# Reading a Minibinder Interface on 3-Methylitaconate Isomerase

Target, 3-methylitaconate isomerase: MQTPNGVVEYEGSARIDGVPGTAAPVALTFLNAAGTKTGKVFPTDNQIDYFDDVPVTCIDMAMPVVIIPAEYLGKTGYELPAELDADKALLARIESIRLQAGKAMGLGDVSNMVIPKPVLISPAQKGGAINVRYFMPHSCHRALAITGAIAISSSCALEGTVTRQIVPSVGYGNINIEHPSGALDVHLSNEGQDATTLRASVIRTTRKIFSGEVFLP

Starting minibinder: QEFAEALVSLLSEELREFVQEFDSSSSDEPYRGTYLHGNYLWFLVAYRDEDGRKRLKIDIYRLN

Every structure and every effect described here is the output of a structure prediction model, and no experiment has confirmed any of it.

## The helix and the first strand

Problem: The starting design is our first parent, the design each mutation is judged against. On its helix, Phe3 packs on the target's Phe210. What happens if a smaller greasy residue stands there, p.Phe3Val?

Solution: Computed binding hardly moves, and the parent stays. Val3 packs on the target's Ile209 instead, while binder residues His37, Gly38 and Lys57 each lose a hydrogen bond. Probably one small greasy contact simply stands in for another.

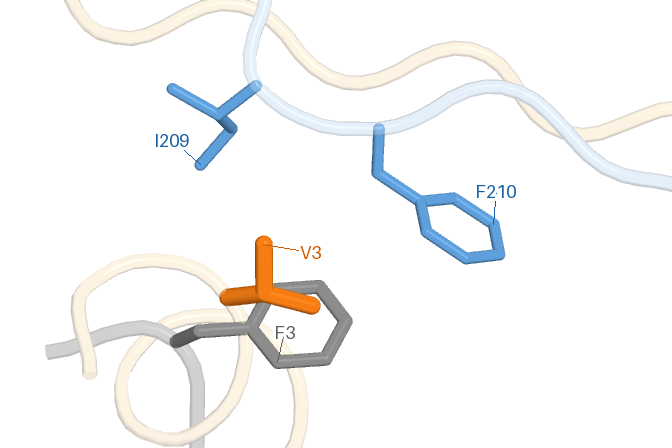
Close-up of p.Phe3Val with target residues Ile209 and Phe210; the old side chain is gray, the new one orange and the target blue. Only one of the repeated predictions is pictured each time, with dashes for its possible hydrogen bonds; the description keeps to bonds found in a majority of the models.

Problem: Now take three strand positions. Leu36 packs on the target's Tyr10 and Phe30 and pairs with Gly12 through its backbone. Leu56 packs on Val214 and Leu216, and Ile58 on Phe210. What does p.Leu36Tyr + p.Leu56Met + p.Ile58Arg do?

Solution: The trio is predicted to bind about as tightly as the parent, which stays. Tyr36 now packs on the target's Leu28, Phe30 and Thr147, and Met56 repeats leucine's contacts. Arg58 gives up Phe210, but the binder's Leu7 picks it up, which may explain the even result.

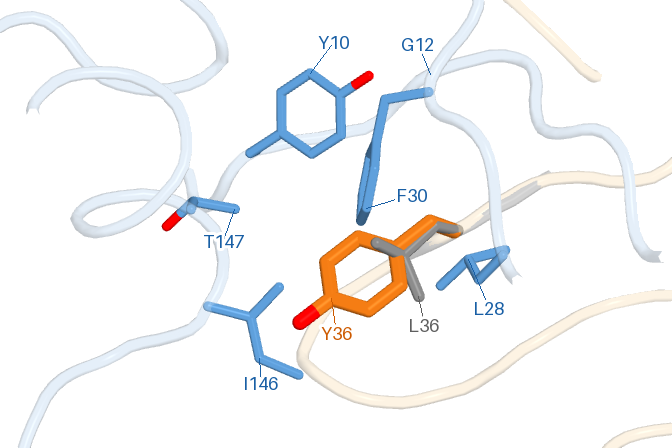
Close-up of p.Leu36Tyr with target residues Tyr10, Gly12, Leu28, Phe30, Ile146 and Thr147.

Problem: In the parent, Thr34 pairs with the target's Ala14 backbone to backbone, Tyr35 only grazes Gly12 and Ser13, and Leu36 sits as before. How does p.Thr34Arg + p.Tyr35Phe + p.Leu36Val fare?

Solution: No real change in affinity is expected, so nothing is carried forward. Arg34 forms a salt bridge with the target's Glu9, Phe35 packs on Tyr10, and Val36 packs on Ala14, Leu28 and Phe30. The backbone pairings of residues 34 and 36 vanish, and that loss may cancel the new attraction.

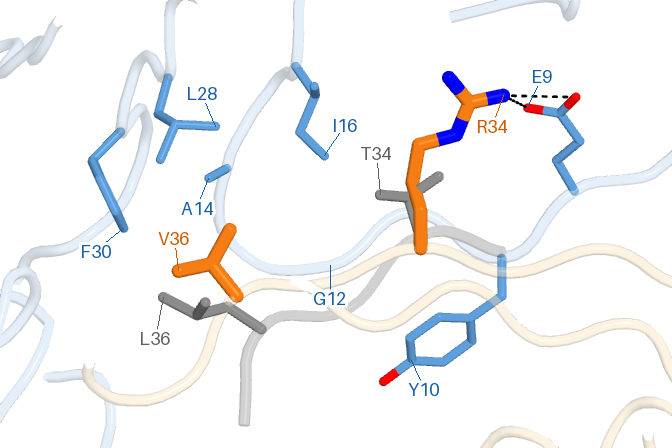
Close-up of p.Thr34Arg and p.Leu36Val with target residues Glu9, Tyr10, Gly12, Ala14, Ile16, Leu28 and Phe30.

Problem: The helix's Glu14 lies against the target's Glu11, two negative charges side by side. What if that charge goes while the strand turns greasier: p.Glu14Gly + p.Thr34Val + p.Tyr35Phe?

Solution: Computed binding again stays level, and so does the parent. Gly14 has no steady contact, Val34 only brushes the target, and Phe35 packs on Tyr10. Removing the repulsion may help, but contacts go too, including Thr34's backbone pairing and Phe3's packing on Phe210.

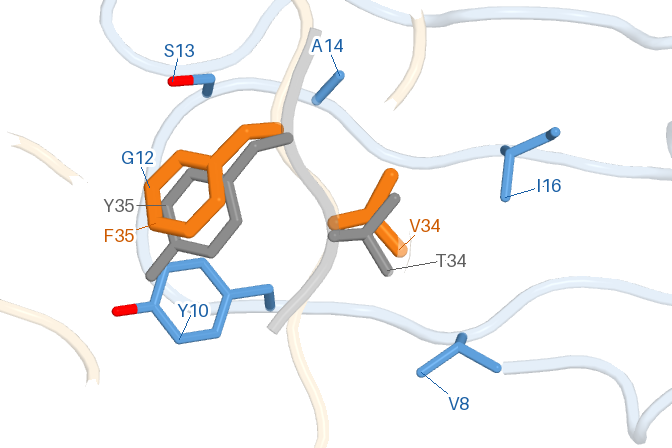
Close-up of p.Thr34Val and p.Tyr35Phe with target residues Val8, Tyr10, Gly12, Ser13, Ala14 and Ile16.

Problem: Leu36 has been changed only in company so far. It still packs on the target's Tyr10 and Phe30 and pairs with Gly12. What does p.Leu36Val do alone?

Solution: It is predicted to bind more tightly, and it becomes the new parent. Val36 keeps Phe30 and gives up Tyr10, and its backbone now bonds to Ser13 rather than Gly12. Thr34 pairs with Ser13 as well. Some contacts are lost elsewhere, so the tally alone does not explain the gain; a smaller side chain may let the strand settle better here.

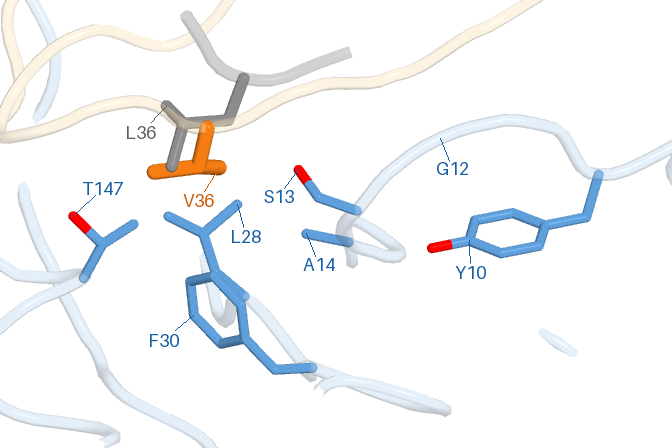
Close-up of p.Leu36Val with target residues Tyr10, Gly12, Ser13, Ala14, Leu28, Phe30 and Thr147.

## The third strand

Problem: Lys54 pairs with the target's Leu216 through its backbone, packs on it, and bonds through its side chain to the backbone of Pro217. Can the charge be reversed, p.Lys54Glu?

Solution: Affinity is expected to stay about where it was, and the parent is kept. Glu54 holds on to Leu216 but loses Pro217. Since the backbone pairing survives, the side chain's charge probably matters little here.

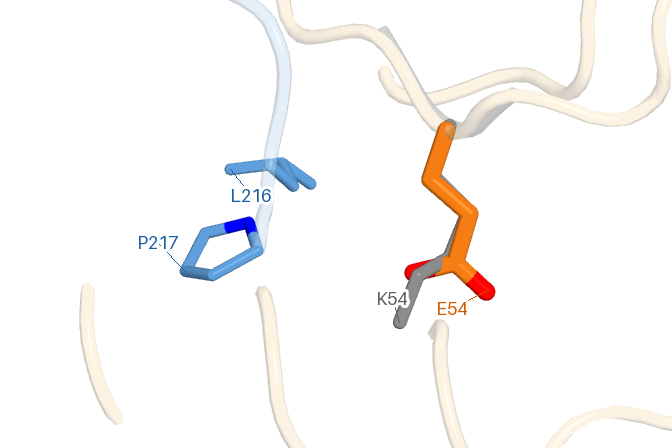
Close-up of p.Lys54Glu with target residues Leu216 and Pro217.

Problem: Leu56 packs on the target's Val214 and Leu216 and pairs with Val214. Would a large aromatic ring serve better, p.Leu56Tyr?

Solution: This one is predicted to bind more weakly, so leucine stays. Tyr56 keeps every listed contact of its own, yet the whole pose shifts: residues 34 and 36 lose their bonds to Ser13, and Arg53 leaves Phe215. The likely culprit is the ring's bulk.

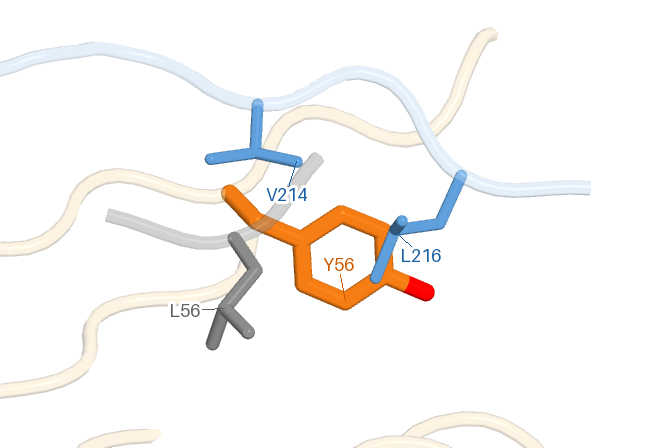
Close-up of p.Leu56Tyr with target residues Val214 and Leu216.

## The first strand and the helix's far end

Problem: In the current parent, Tyr35 packs on the target's Glu11 and Gly12. The mutation p.Tyr35Phe removes only a hydroxyl. Does that matter?

Solution: Computed binding goes down, and the parent keeps its tyrosine. Phe35 merely grazes Gly12 and Ser13, and Val36 loses its backbone bond to Ser13. Beside a charged glutamate, the polar hydroxyl is probably worth having.

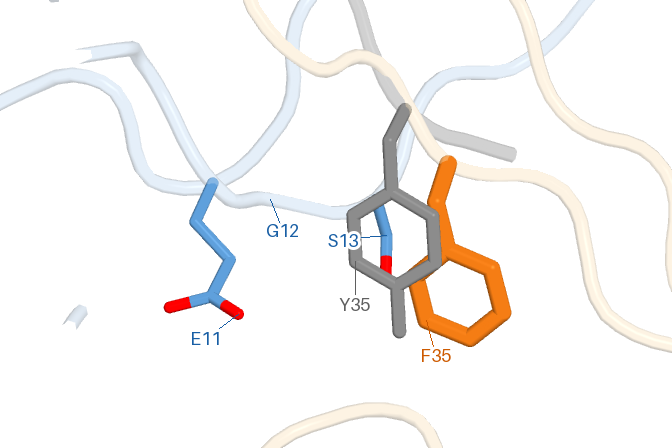
Close-up of p.Tyr35Phe with target residues Glu11, Gly12 and Ser13.

Problem: The helix's Glu17 and Glu21 have no steady contact with the target. Asn64, at the chain's end, bonds through its backbone to Arg204 and Thr205. What comes of p.Glu17Pro + p.Glu21Arg + p.Asn64Gln?

Solution: The set is expected to enhance affinity, and all three mutations enter the new parent. Pro17 still touches nothing steadily. Arg21 forms a salt bridge with the target's Glu11, and Gln64 keeps its backbone bonds and adds one to Arg207. Opposite charges meeting at Glu11 may well contribute, but the three were never separated.

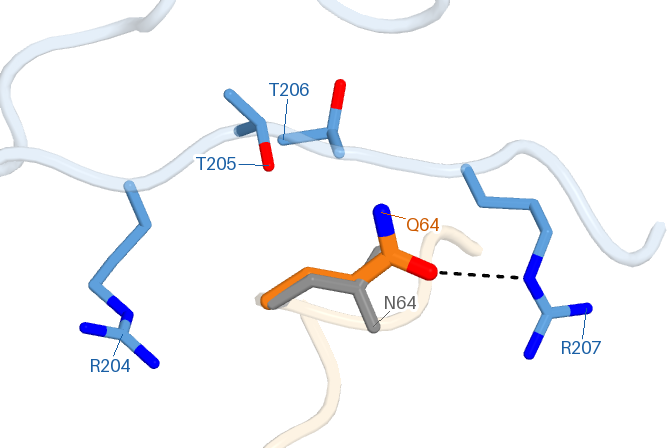
Close-up of p.Asn64Gln with target residues Arg204, Thr205, Thr206 and Arg207.

Problem: Thr34 now pairs with the target's Glu11 and Ser13 and packs on Ala14. Does a larger, greasier side chain improve on it, p.Thr34Ile?

Solution: Computed binding barely differs, and the parent stands. Ile34 keeps both backbone pairings and swaps Ala14 for Tyr10 and Ile16, while His37 loses its packing on Met63. The backbone seems to do most of the work here.

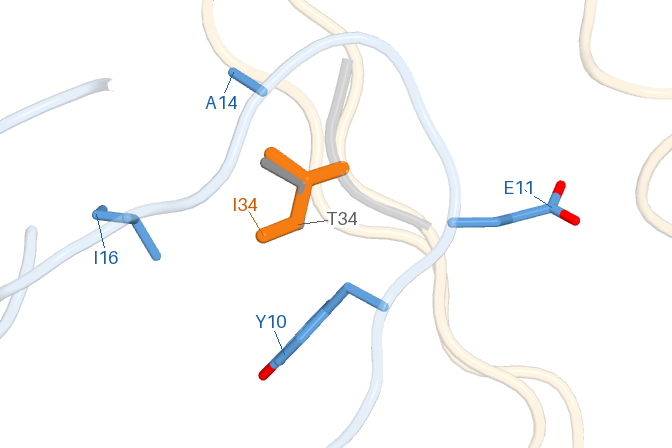
Close-up of p.Thr34Ile with target residues Tyr10, Glu11, Ala14 and Ile16.

## The loop, the helix and the third strand together

Problem: Val19 on the helix packs on the target's Leu216. Gly38 in the loop bonds through its backbone to Ile146 and Thr147, and Leu56 sits on Val214 and Leu216. What does p.Val19Asn + p.Gly38Tyr + p.Leu56Phe do?

Solution: The combination is predicted to bind more weakly and is dropped. Tyr38 looks busy, packing on Met63, Lys117, Met136 and Ala145 and bonding to Lys117. But Asn19 has no steady contact, and Phe56 no longer packs on Val214. Polar asparagine is a poor match for Leu216, which may be part of the cost; the trial cannot apportion it.

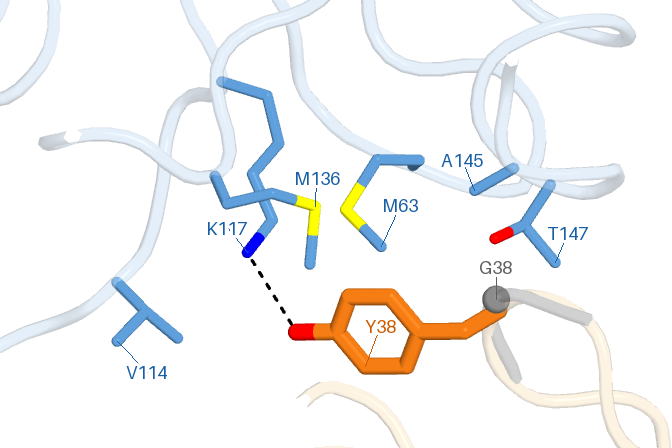
Close-up of p.Gly38Tyr with target residues Met63, Val114, Lys117, Met136, Ala145 and Thr147.

Problem: Glu2 packs on the target's Met136 and bonds to His141. Arg21 holds Glu11 in its salt bridge. Tyr61 lies across Pro20, Gly21, Thr206, Arg207 and Lys208. How does p.Glu2Arg + p.Arg21His + p.Tyr61Trp turn out?

Solution: It is expected to reduce affinity, and the parent remains. Arg2 loses both its contacts, His21 bonds to the target's Glu9 instead of bridging to Glu11, and Trp61 touches just what tyrosine did. Gly38 also loses its backbone bonds. The missing charge pair at Glu11 is one plausible cause, though not an isolated one.

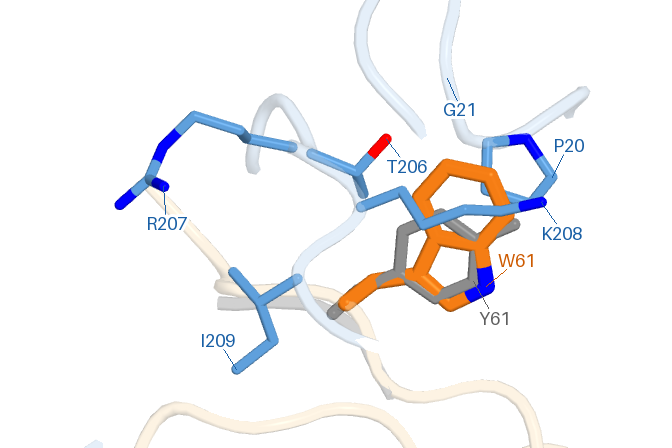
Close-up of p.Tyr61Trp with target residues Pro20, Gly21, Thr206, Arg207, Lys208 and Ile209.

Problem: Arg62 pairs with the target's Arg207 backbone to backbone, though their like charges sit close. What does p.Arg62Lys change?

Solution: Almost nothing in predicted affinity, and the parent is unchanged. Lys62 keeps the pairing and also the awkward charge, so a flat result is unsurprising.

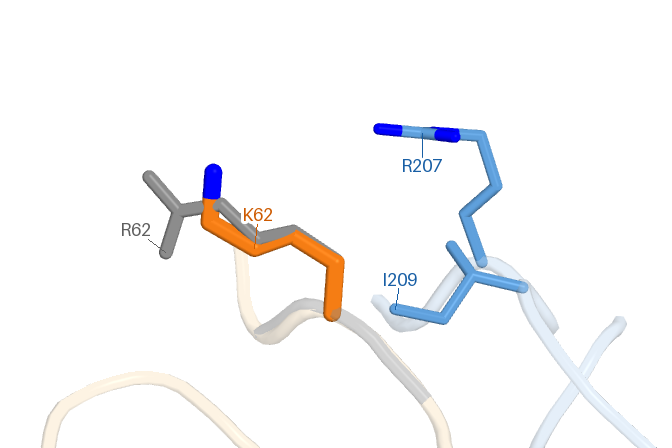
Close-up of p.Arg62Lys with target residues Arg207 and Ile209.

## The first strand's start and the helix

Problem: Tyr31 packs on the target's Glu9 and Glu11 and bonds to Glu11. Is a purely greasy residue enough, p.Tyr31Leu?

Solution: The model sees no clear difference in binding, and tyrosine stays. Leu31 packs on Glu11 alone. The contacts do not explain why losing the hydrogen bond costs so little.

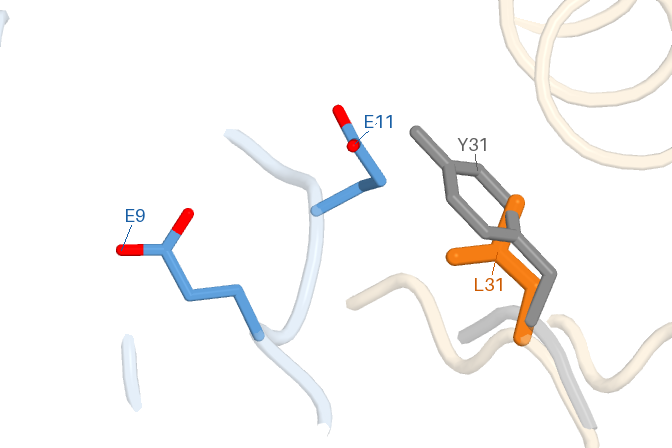
Close-up of p.Tyr31Leu with target residues Glu9 and Glu11.

Problem: The helix's Ser9 scarcely reaches the target's Lys37. Should a negative charge go there, p.Ser9Glu?

Solution: Computed binding stays roughly level, and the parent is retained. The binder's new Glu9 does form a salt bridge with Lys37, but His37 lets go of Met63, which may offset it.

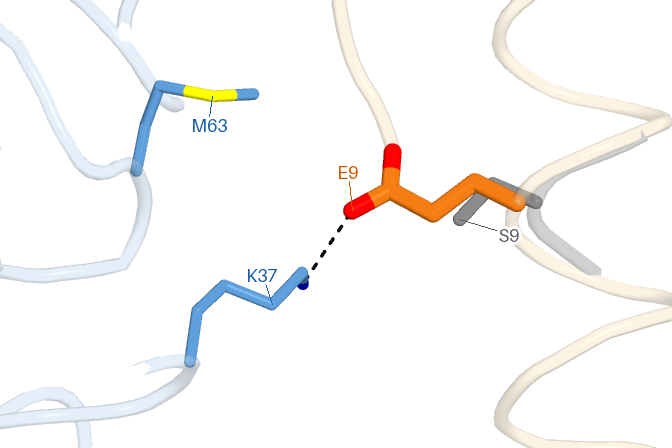
Close-up of p.Ser9Glu with target residues Lys37 and Met63.

The overall best is therefore the parent carrying p.Glu17Pro + p.Leu36Val + p.Glu21Arg + p.Asn64Gln. It is predicted to bind far more tightly than the starting design, in a pose the model holds with confidence.

Final design: QEFAEALVSLLSEELRPFVQRFDSSSSDEPYRGTYVHGNYLWFLVAYRDEDGRKRLKIDIYRLQ

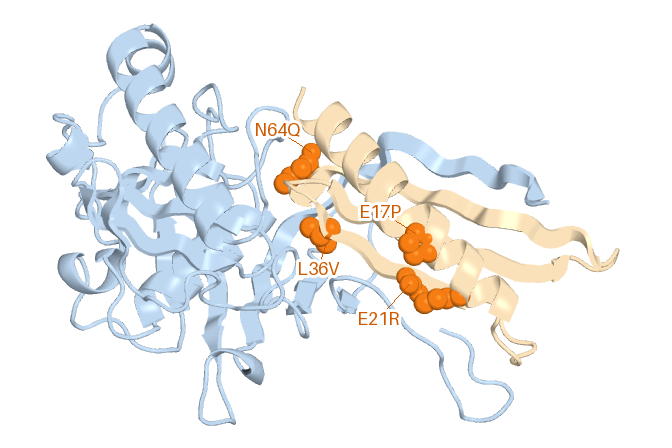
The whole final complex, with the target pale blue, the binder pale orange and the side chains that differ from the start shown as orange spheres.

## What this target wants from a binder

The predictions favor a binder whose third strand pairs, backbone to backbone, with the target's stretch from Thr205 to Leu216. Within it, position 56 favors a modest greasy side chain: tyrosine alone weakens computed binding, and phenylalanine appears in a weaker trio. Arg55 adds a salt bridge to the target's Glu213, though it was never varied.

On the first strand, position 36 favors valine over leucine, and position 35 favors tyrosine, whose hydroxyl suits the neighborhood of Glu11. In the final model Tyr35 bonds to that residue.

The helix should bring positive charge to Glu11, as Arg21 does, and probably something greasy to Leu216, as Val19 does. Both lessons rest on combined mutations, so hold them loosely. The same caution covers Glu2, which meets Met136 and His141.

Positions 3, 9, 31, 34, 54 and 62 tolerate the single changes tried, with little predicted effect. What to avoid, then, is bulk at 56, loss of the hydroxyl at 35 and, more tentatively, a polar residue at 19. A new contact is also no promise of tighter predicted binding: Tyr38 and the binder's Glu9 both gained several without a computed benefit.